# Reviewing a nanobody against Martelella FliJ

A lone phenylalanine is the only aromatic residue in the helical site considered here, on the flagellar protein FliJ from Martelella. The rest of the site mixes alanines and leucines with charged and polar side chains.

The target sequence, which may be one domain of the protein: MKRCNCSGRPSAMHNFQQIVMLRKRRTERARRDEVHAHAALEKSRSALAEARQAVDDFREATKNLEWDLLQRLLGHAVSINDLLDIEVQLKAAQKKAQELVDRVEVCKNTEQEDVQRLEQQRSRRIAASLKQNKSEELETEFATQRQRELTFAEDALMDEFSEIAFNRQQQGD

The starting binder, a 114-residue nanobody (VHH): QVQLVESGGGLVQAEGSLRLSCLVSGDVSSNNLIGWYRQAPGKQREFVARILGDIFPEYADSVRGRFTISKDNSKKTLYLQMGSLQPEDTAVYYCRLISSGSYWGQGTQVTVSS

Computed backbone of the complex, before any changes:
Amino acid sequence: MKRCNCSGRPSAMHNFQQIVMLRKRRTERARRDEVHAHAALEKSRSALAEARQAVDDFREATKNLEWDLLQRLLGHAVSINDLLDIEVQLKAAQKKAQELVDRVEVCKNTEQEDVQRLEQQRSRRIAASLKQNKSEELETEFATQRQRELTFAEDALMDEFSEIAFNRQQQGD
Amino acid sequence: QVQLVESGGGLVQAEGSLRLSCLVSGDVSSNNLIGWYRQAPGKQREFVARILGDIFPEYADSVRGRFTISKDNSKKTLYLQMGSLQPEDTAVYYCRLISSGSYWGQGTQVTVSS
């Protein structure tokens, strides 16, 4: 029976254990990165939904704006200031509507980027997990083979003791 | 991120007055649509008054001439001055903001007794 317990020098089993631990840490980091990417995606999806709702709500709130403004002028003498006020309000509504639509496009792009980032992090986690699993399988196989070698050596030694004891009985008697 | 907090509701007698306030917190642009809606028991929420940016306010026909909407940008506060109140004005009054998103306040109860 012989095993390496060298003080100050790593054994082959120690090196495998270090590699397994390193890959375990990398897998845990990749999993945390995936969780963060998933959270970022959920946040950007919520923002996109809110932006789309704001467009719909604004359109509903202002659907009769032009008609309502013009109806207020019926039956009255119309001044140039009245017409300028209506023009300002219609332009402001048009500008706001465009700002909301532009916001939707920005949110769509952010959500798309977050989808791609999550897919990237998912692939990295899967790759790290596969490397970890392979390292653990190799460590287990190495440990199992070492145990078989020790058991075989023990069996051979016990057989030799049995031979010696048998031979002593044959001569005694 | 954006929050609206209404206040100023209460019980008032017919022909009385109340002023509602809506405090806007959070990062909002200057070109917002902000206003008031109300919901009486068993009825659908209805538009009361709104203002786009600093422009010309719009009112529902049922409140035109009795209610005045205004805002104070320095205090980030929207007001609704309600006069000549009638029992039909009894409702929960809600502040609404359309900015980068669409937001509602929690509401404030206004009750007008005869």

Every structure and binding outcome below was predicted by a computer model, and none was measured in an experiment. Residues are numbered sequentially along each chain, without an antibody numbering scheme.

In the starting model, the binder's CDR1 placed Leu33 against that phenylalanine, target Phe58. In CDR2, Leu52 lay on target Ala92 and Ala93, and Phe56 on target Leu69, Arg72 and Gln89. In CDR3, Arg96 formed a salt bridge with target Asp57, while Ile98 rested on target Asp57 and Phe58. A script chose the changes, and each step was built on and compared with the working design, the best one up to that point.

## 1. N31I

With N31I in CDR1, predicted binding was reduced, and the change was dropped. Binder Asn31 had made a backbone hydrogen bond with target Lys96, whereas the variant could not be placed reliably on the target. A backbone bond need not depend on the side chain, so the effect may have been indirect: branched isoleucine suits fewer loop conformations than asparagine.

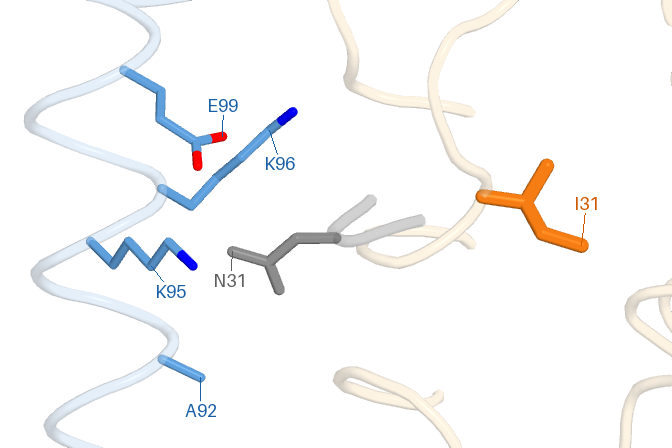
N31I laid onto the earlier pose near target Ala92, Lys95, Lys96 and Glu99, with the old side chain gray, the new one orange and target residues blue. The close-ups each come from a single predicted structure, whose polar contacts are dashed; some don't hold up in repeat predictions, and the text doesn't count them.

## 2. S99Q

The modelled interface deteriorated sharply with S99Q in CDR3, leaving the starting sequence as the working design. Binder Ser99 had also made a backbone hydrogen bond with target Lys96, and no dependable pose remained with glutamine. Both residues are polar, which suggests that polarity alone did not meet the needs of this position.

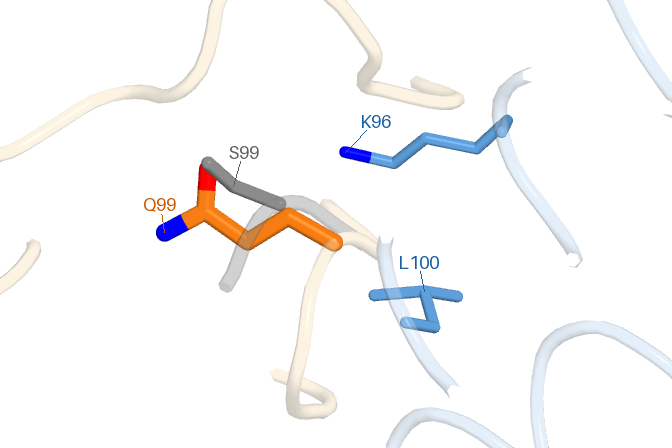
S99Q superposed on the earlier pose, beside target Lys96 and Leu100.

## 3. S29D/G101E

S29D/G101E improved predicted binding and became the working design. In CDR3, Gly101 had only grazed target Ala54, but Glu101 lay against target Arg103 and formed a salt bridge with it. In CDR1, Ser29 had brushed target Lys96, and Asp29 found no consistent partner. The new charge pair is the likelier source of the gain, although neither change was tested alone.

The binder also shifted. Its Leu33 gained contact with target Ala61, its Phe56 reached target Leu65, and its Leu52 moved from target Ala92 to Thr62. The hydrogen bonds from binder Asn31 to target Lys96 and from binder Arg50 to the backbone of target Ala61 were lost.

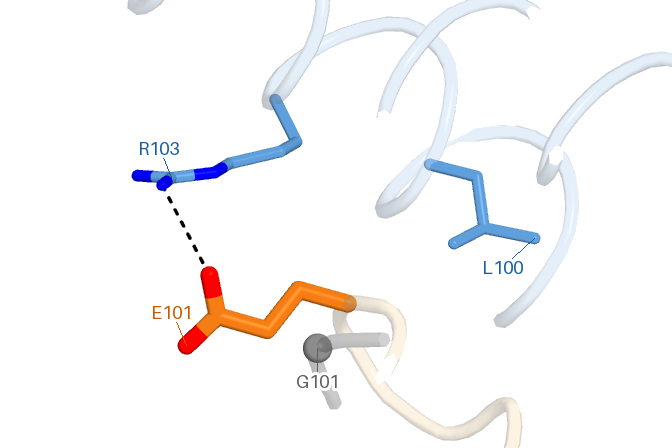
G101E with target Leu100 and Arg103, the old binder laid onto the new pose.

## 4. S99Q

Repeated on the new working design, S99Q was expected to give a much weaker binder and was discarded. Binder Ser99 now sat at the fringe of target Lys96 and Leu100, yet replacing it again left the model without a convincing complex. Such light contacts do not explain so large a loss, which may instead reflect the shape of CDR3.

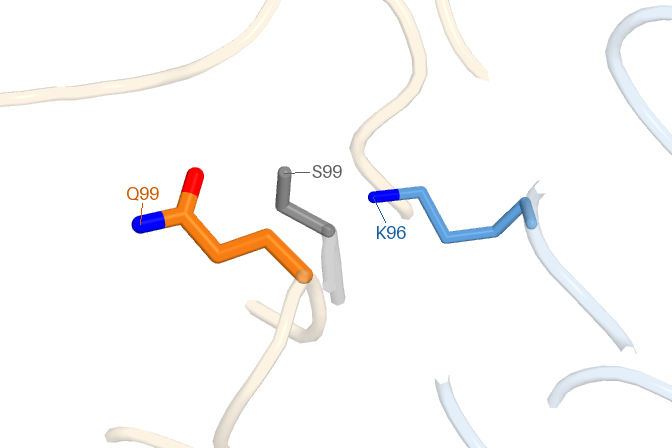
S99Q next to target Lys96.

## 5. S100M

S100M, one position further along CDR3, greatly reduced predicted binding, so the serine stayed. Binder Ser100 had skimmed target Glu99, Leu100 and Arg103, and the methionine variant had no reliable placement. A longer, nonpolar side chain may have been hard to fit beside this partly charged stretch of helix, next to the salt bridge made by binder Glu101.

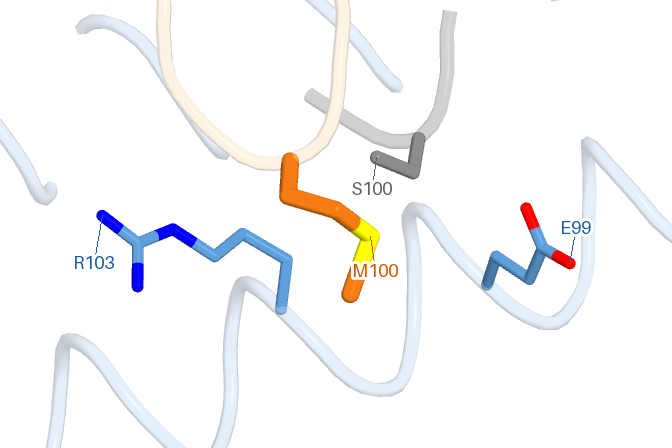
S100M with target Glu99 and Arg103.

## 6. R96K/I98N

After the CDR3 pair R96K/I98N, the modelled interface deteriorated severely, and neither change was kept. Binder Arg96 had formed salt bridges with target Glu50 and Asp57, while binder Ile98 rested on target Leu100. The variant's pose was uncertain. Lysine keeps the charge but lacks arginine's broad hydrogen-bonding group, and asparagine puts an amide in a nonpolar contact, so either could have contributed.

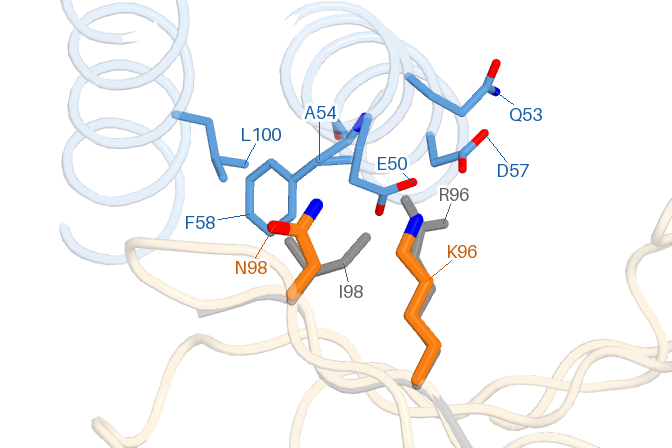
R96K/I98N laid onto the earlier pose among target Glu50, Gln53, Ala54, Asp57, Phe58 and Leu100.

## 7. S30G/R96W

The S30G/R96W variant was expected to be a far weaker binder and was set aside. In CDR1, Ser30 had made only glancing contact with target Lys96, while CDR3 Arg96 had paired with target Glu50 and Asp57. No trustworthy pose emerged. Putting a bulky, neutral ring against those acids is a plausible cause, though extra flexibility from the glycine cannot be excluded.

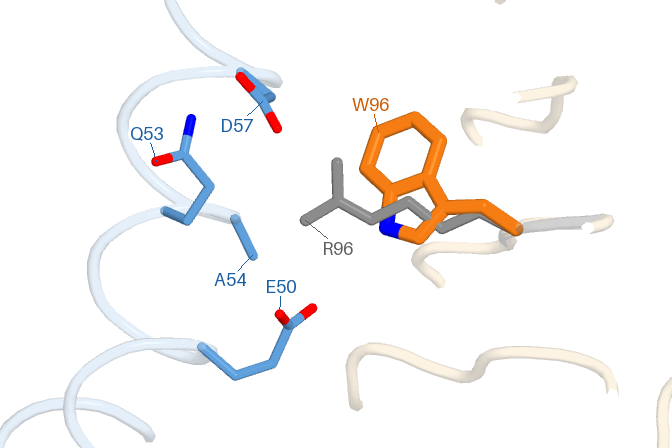
R96W superposed on the earlier pose, facing target Glu50, Gln53, Ala54 and Asp57.

## 8. L33F/S102G

Predicted binding fell steeply with L33F/S102G, and the working design stood. CDR1 Leu33 had fitted against target Phe58 and Ala61, and CDR3 Ser102 had touched and hydrogen-bonded to target Glu50. The model could not settle the variant on the target. The larger ring may have crowded a close nonpolar fit, and glycine removed a hydroxyl, but the two effects were not separated.

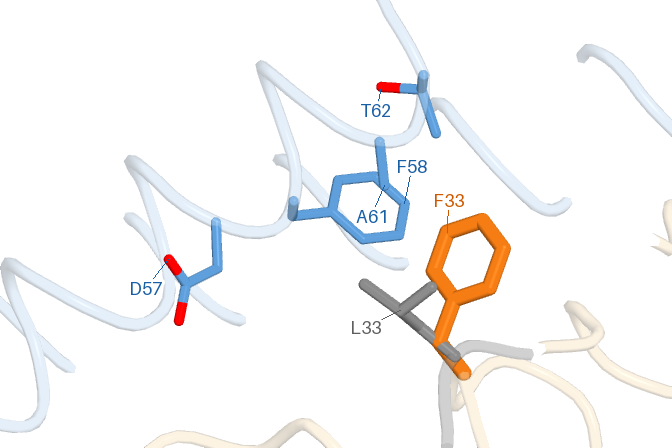
L33F beside target Asp57, Phe58, Ala61 and Thr62.

## 9. S30Y/N32Q

S30Y/N32Q enlarged two CDR1 side chains, and the modelled interface deteriorated so markedly that no credible pose remained. The pair was not carried forward. Binder Ser30 and Asn32 had both been marginal neighbours of target Lys96, so lost contacts offer little explanation. The added bulk might have altered how the loop folded.

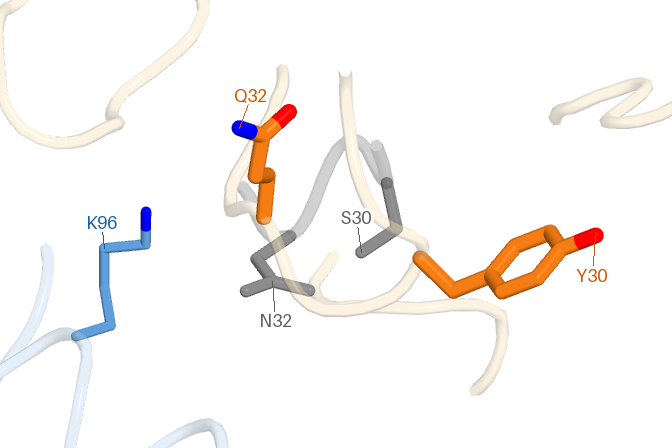
S30Y/N32Q near target Lys96.

## 10. S99G

With S99G, predicted binding was again greatly reduced, and the binder kept Ser99. The serine's slight contacts with target Lys96 and Leu100 gave way to an unresolved pose. Since both glutamine and glycine fared badly, crowding cannot be the whole story. Serine may have offered a compact hydroxyl while restraining the backbone more than glycine could.

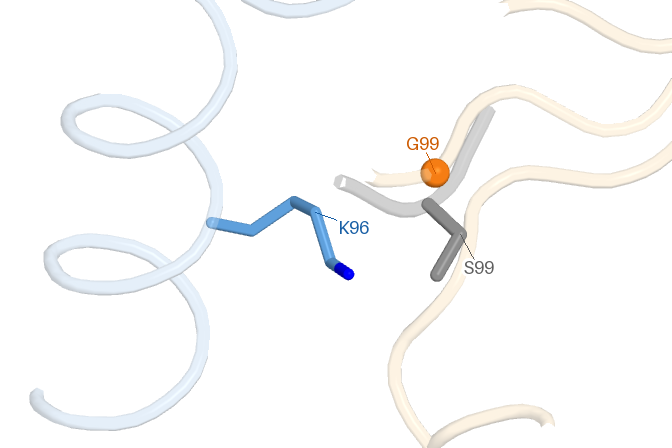
S99G alongside target Lys96.

## 11. N32T/L52G

N32T/L52G was expected to make a much weaker binder and went no further. CDR1 Asn32 had scarcely reached target Lys96, whereas CDR2 Leu52 had leaned on target Thr62. The variant could not be positioned with confidence. Removing the leucine side chain probably cost nonpolar packing, although a branched threonine could also have disturbed CDR1.

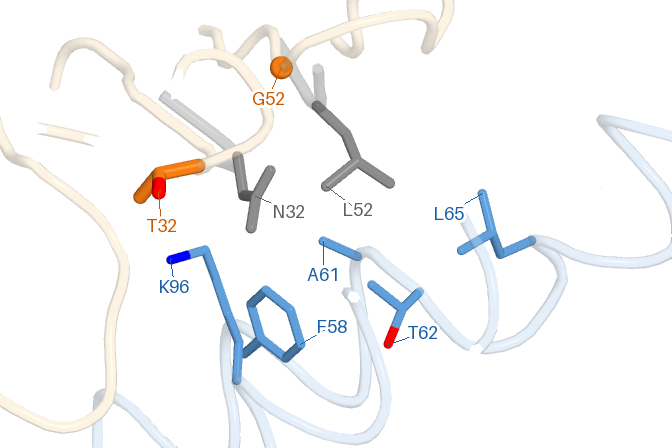
N32T/L52G laid onto the earlier pose, with target Phe58, Ala61, Thr62, Leu65 and Lys96.

## 12. S100A/E101A

The CDR3 pair S100A/E101A reduced predicted binding and was not adopted. Binder Ala100 stayed loosely near target Glu99, Leu100 and Arg103, as the serine had, and also grazed target Lys96. Binder Ala101 only brushed target Leu100 and Arg103, without the glutamate's packing or salt bridge. This supports a role for the charge pair, though the change at position 100 may have shared in the loss.

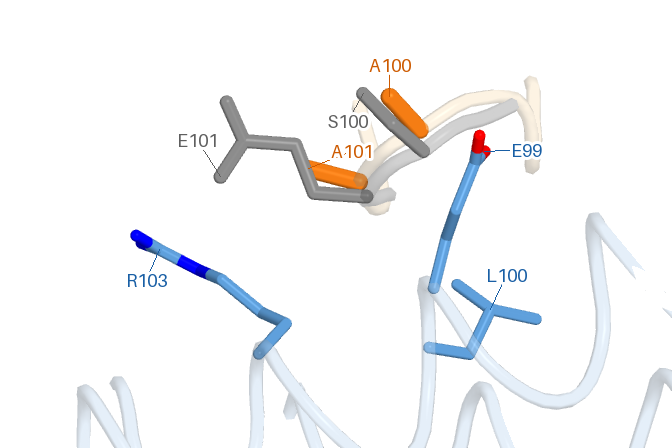
S100A/E101A facing target Glu99, Leu100 and Arg103.

## 13. I98N

Taken alone, I98N caused a large deterioration of the modelled interface and was rejected. Binder Ile98 had lain against target Leu100, and the asparagine variant lacked a reliable pose. The two side chains are not far apart in size, which points to a need for nonpolar surface here. This change could also account for step 6, leaving the effect of R96K unknown.

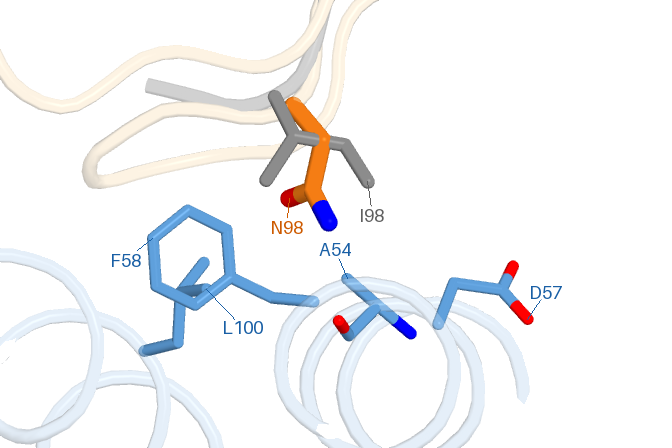
I98N superposed on the earlier pose near target Ala54, Asp57, Phe58 and Leu100.

## 14. I98F

Predicted binding was heavily reduced by I98F, so the isoleucine remained. Phenylalanine preserved the nonpolar character of the residue that had met target Leu100, yet it yielded no convincing complex. Together with I98N, this suggests that the space beside target Phe58 and Leu100 selected for shape as well as hydrophobicity.

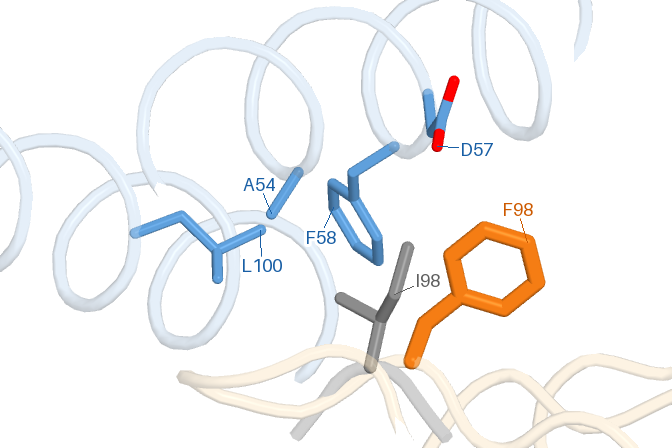
I98F among target Ala54, Asp57, Phe58 and Leu100.

## 15. S100V

S100V gave what was expected to be a far weaker binder, and it was dropped. Binder Ser100 had lightly touched target Glu99, Leu100 and Arg103, while valine, like methionine, left the placement in doubt. Only the variant carrying alanine had kept a defined pose, so there was probably little room for anything larger than serine.

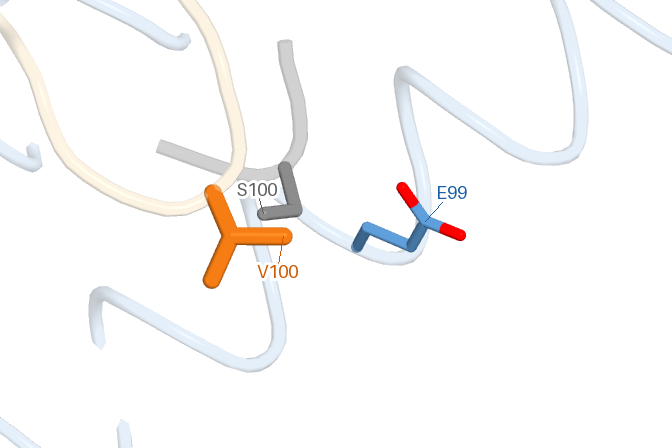
S100V next to target Glu99.

## 16. R96Q

Under R96Q the modelled interface deteriorated greatly, and the binder retained Arg96. The arginine's salt bridges to target Glu50 and Asp57 disappeared, with the neutral glutamine only just reaching Asp57.

The pose shifted as well. Binder Asn31 regained its backbone hydrogen bond with target Lys96, binder Ile55 met target Gln89, and binder Leu52 left target Thr62 for Ala93. In CDR3, Ile98 and Glu101 lost their packing against target Leu100 and Arg103, respectively. Arg96 therefore appeared to help hold the whole binder in register along the helices.

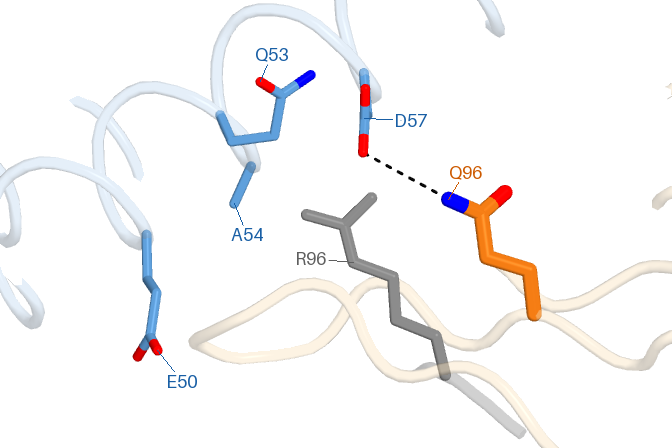
R96Q with target Glu50, Gln53, Ala54 and Asp57.

## 17. G53F

With G53F in CDR2, the modelled interface improved, and the variant became the working design. Binder Gly53 had made no lasting contact, whereas Phe53 lay against target Ala93. Binder Asn31 also gained packing against target Ala92. Alanine's small side chain leaves an accessible nonpolar patch on a helix, and the ring probably covered surface that glycine had left bare.

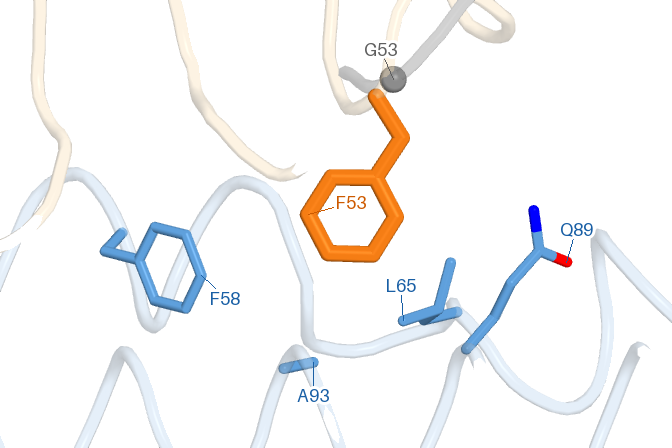
G53F amid target Phe58, Leu65, Gln89 and Ala93.

## 18. F53L/I98F

F53L/I98F sharply reduced predicted binding and was discarded. Binder Phe53 had rested on target Ala93, and binder Ile98 had by now been nestled against target Ala54, Phe58 and Leu100. The variant had no dependable pose. Because I98F alone had caused a large loss in step 14, this result could not show whether leucine would serve at position 53.

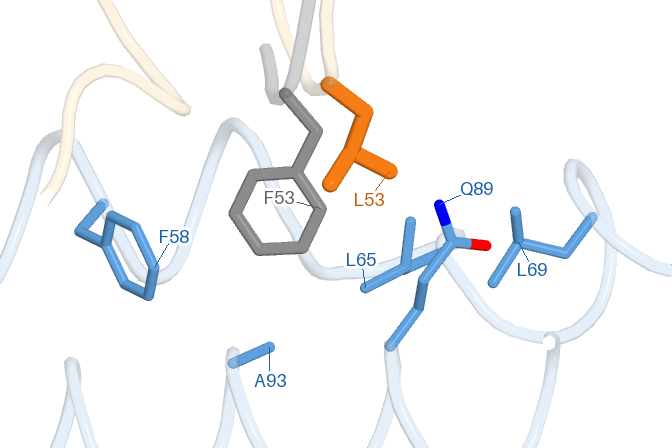
F53L laid onto the earlier pose, with target Phe58, Leu65, Leu69, Gln89 and Ala93.

## The resulting design and what the predictions favor

The best design came from step 17 and carried S29D/G53F/G101E. It had a confidently modelled interface and was expected to be a much stronger binder than the starting nanobody.

Its sequence: QVQLVESGGGLVQAEGSLRLSCLVSGDVDSNNLIGWYRQAPGKQREFVARILFDIFPEYADSVRGRFTISKDNSKKTLYLQMGSLQPEDTAVYYCRLISSESYWGQGTQVTVSS

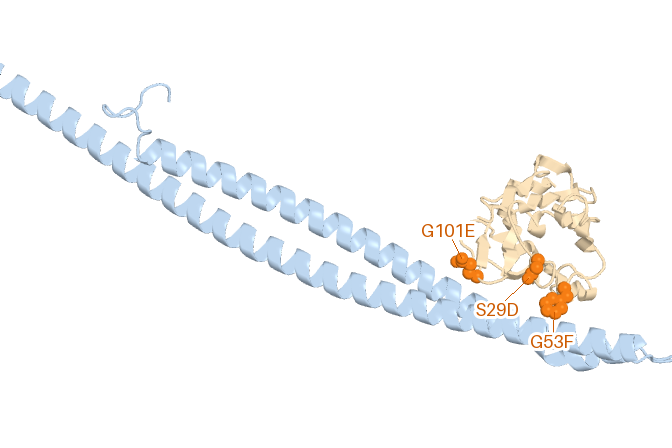
The whole final complex, with the target pale blue, the binder pale orange and the side chains of S29D/G53F/G101E as orange spheres.

The predictions favor a nonpolar centre of closely matched shape. Binder Leu33 and Ile98 supplied aliphatic side chains around target Phe58. In CDR2, Leu52 met target Thr62, Phe53 covered target Ala93, and Phe56 lay across target Leu65, Asp68, Leu69 and Arg72. Single changes supported isoleucine at 98 and phenylalanine at 53, while the case for the others rested on contacts or paired changes.

Around that centre, they favor complementary charges, with binder Arg96 opposite target Asp57 and binder Glu101 opposite target Arg103. In the final model, binder Asp29 also formed a salt bridge with target Lys96, though its own contribution was never isolated. Binder Asn31 and Ser99 hydrogen-bonded to the same lysine, and framework Trp104 to target Glu50.

The changes to avoid on the binder, according to these predictions, are neutralizing Arg96, making Ile98 polar or aromatic, and putting isoleucine at 31. Even where its contacts looked slight, CDR3 was easily upset, and the models favor keeping serine at 99 and a side chain no larger than serine at 100.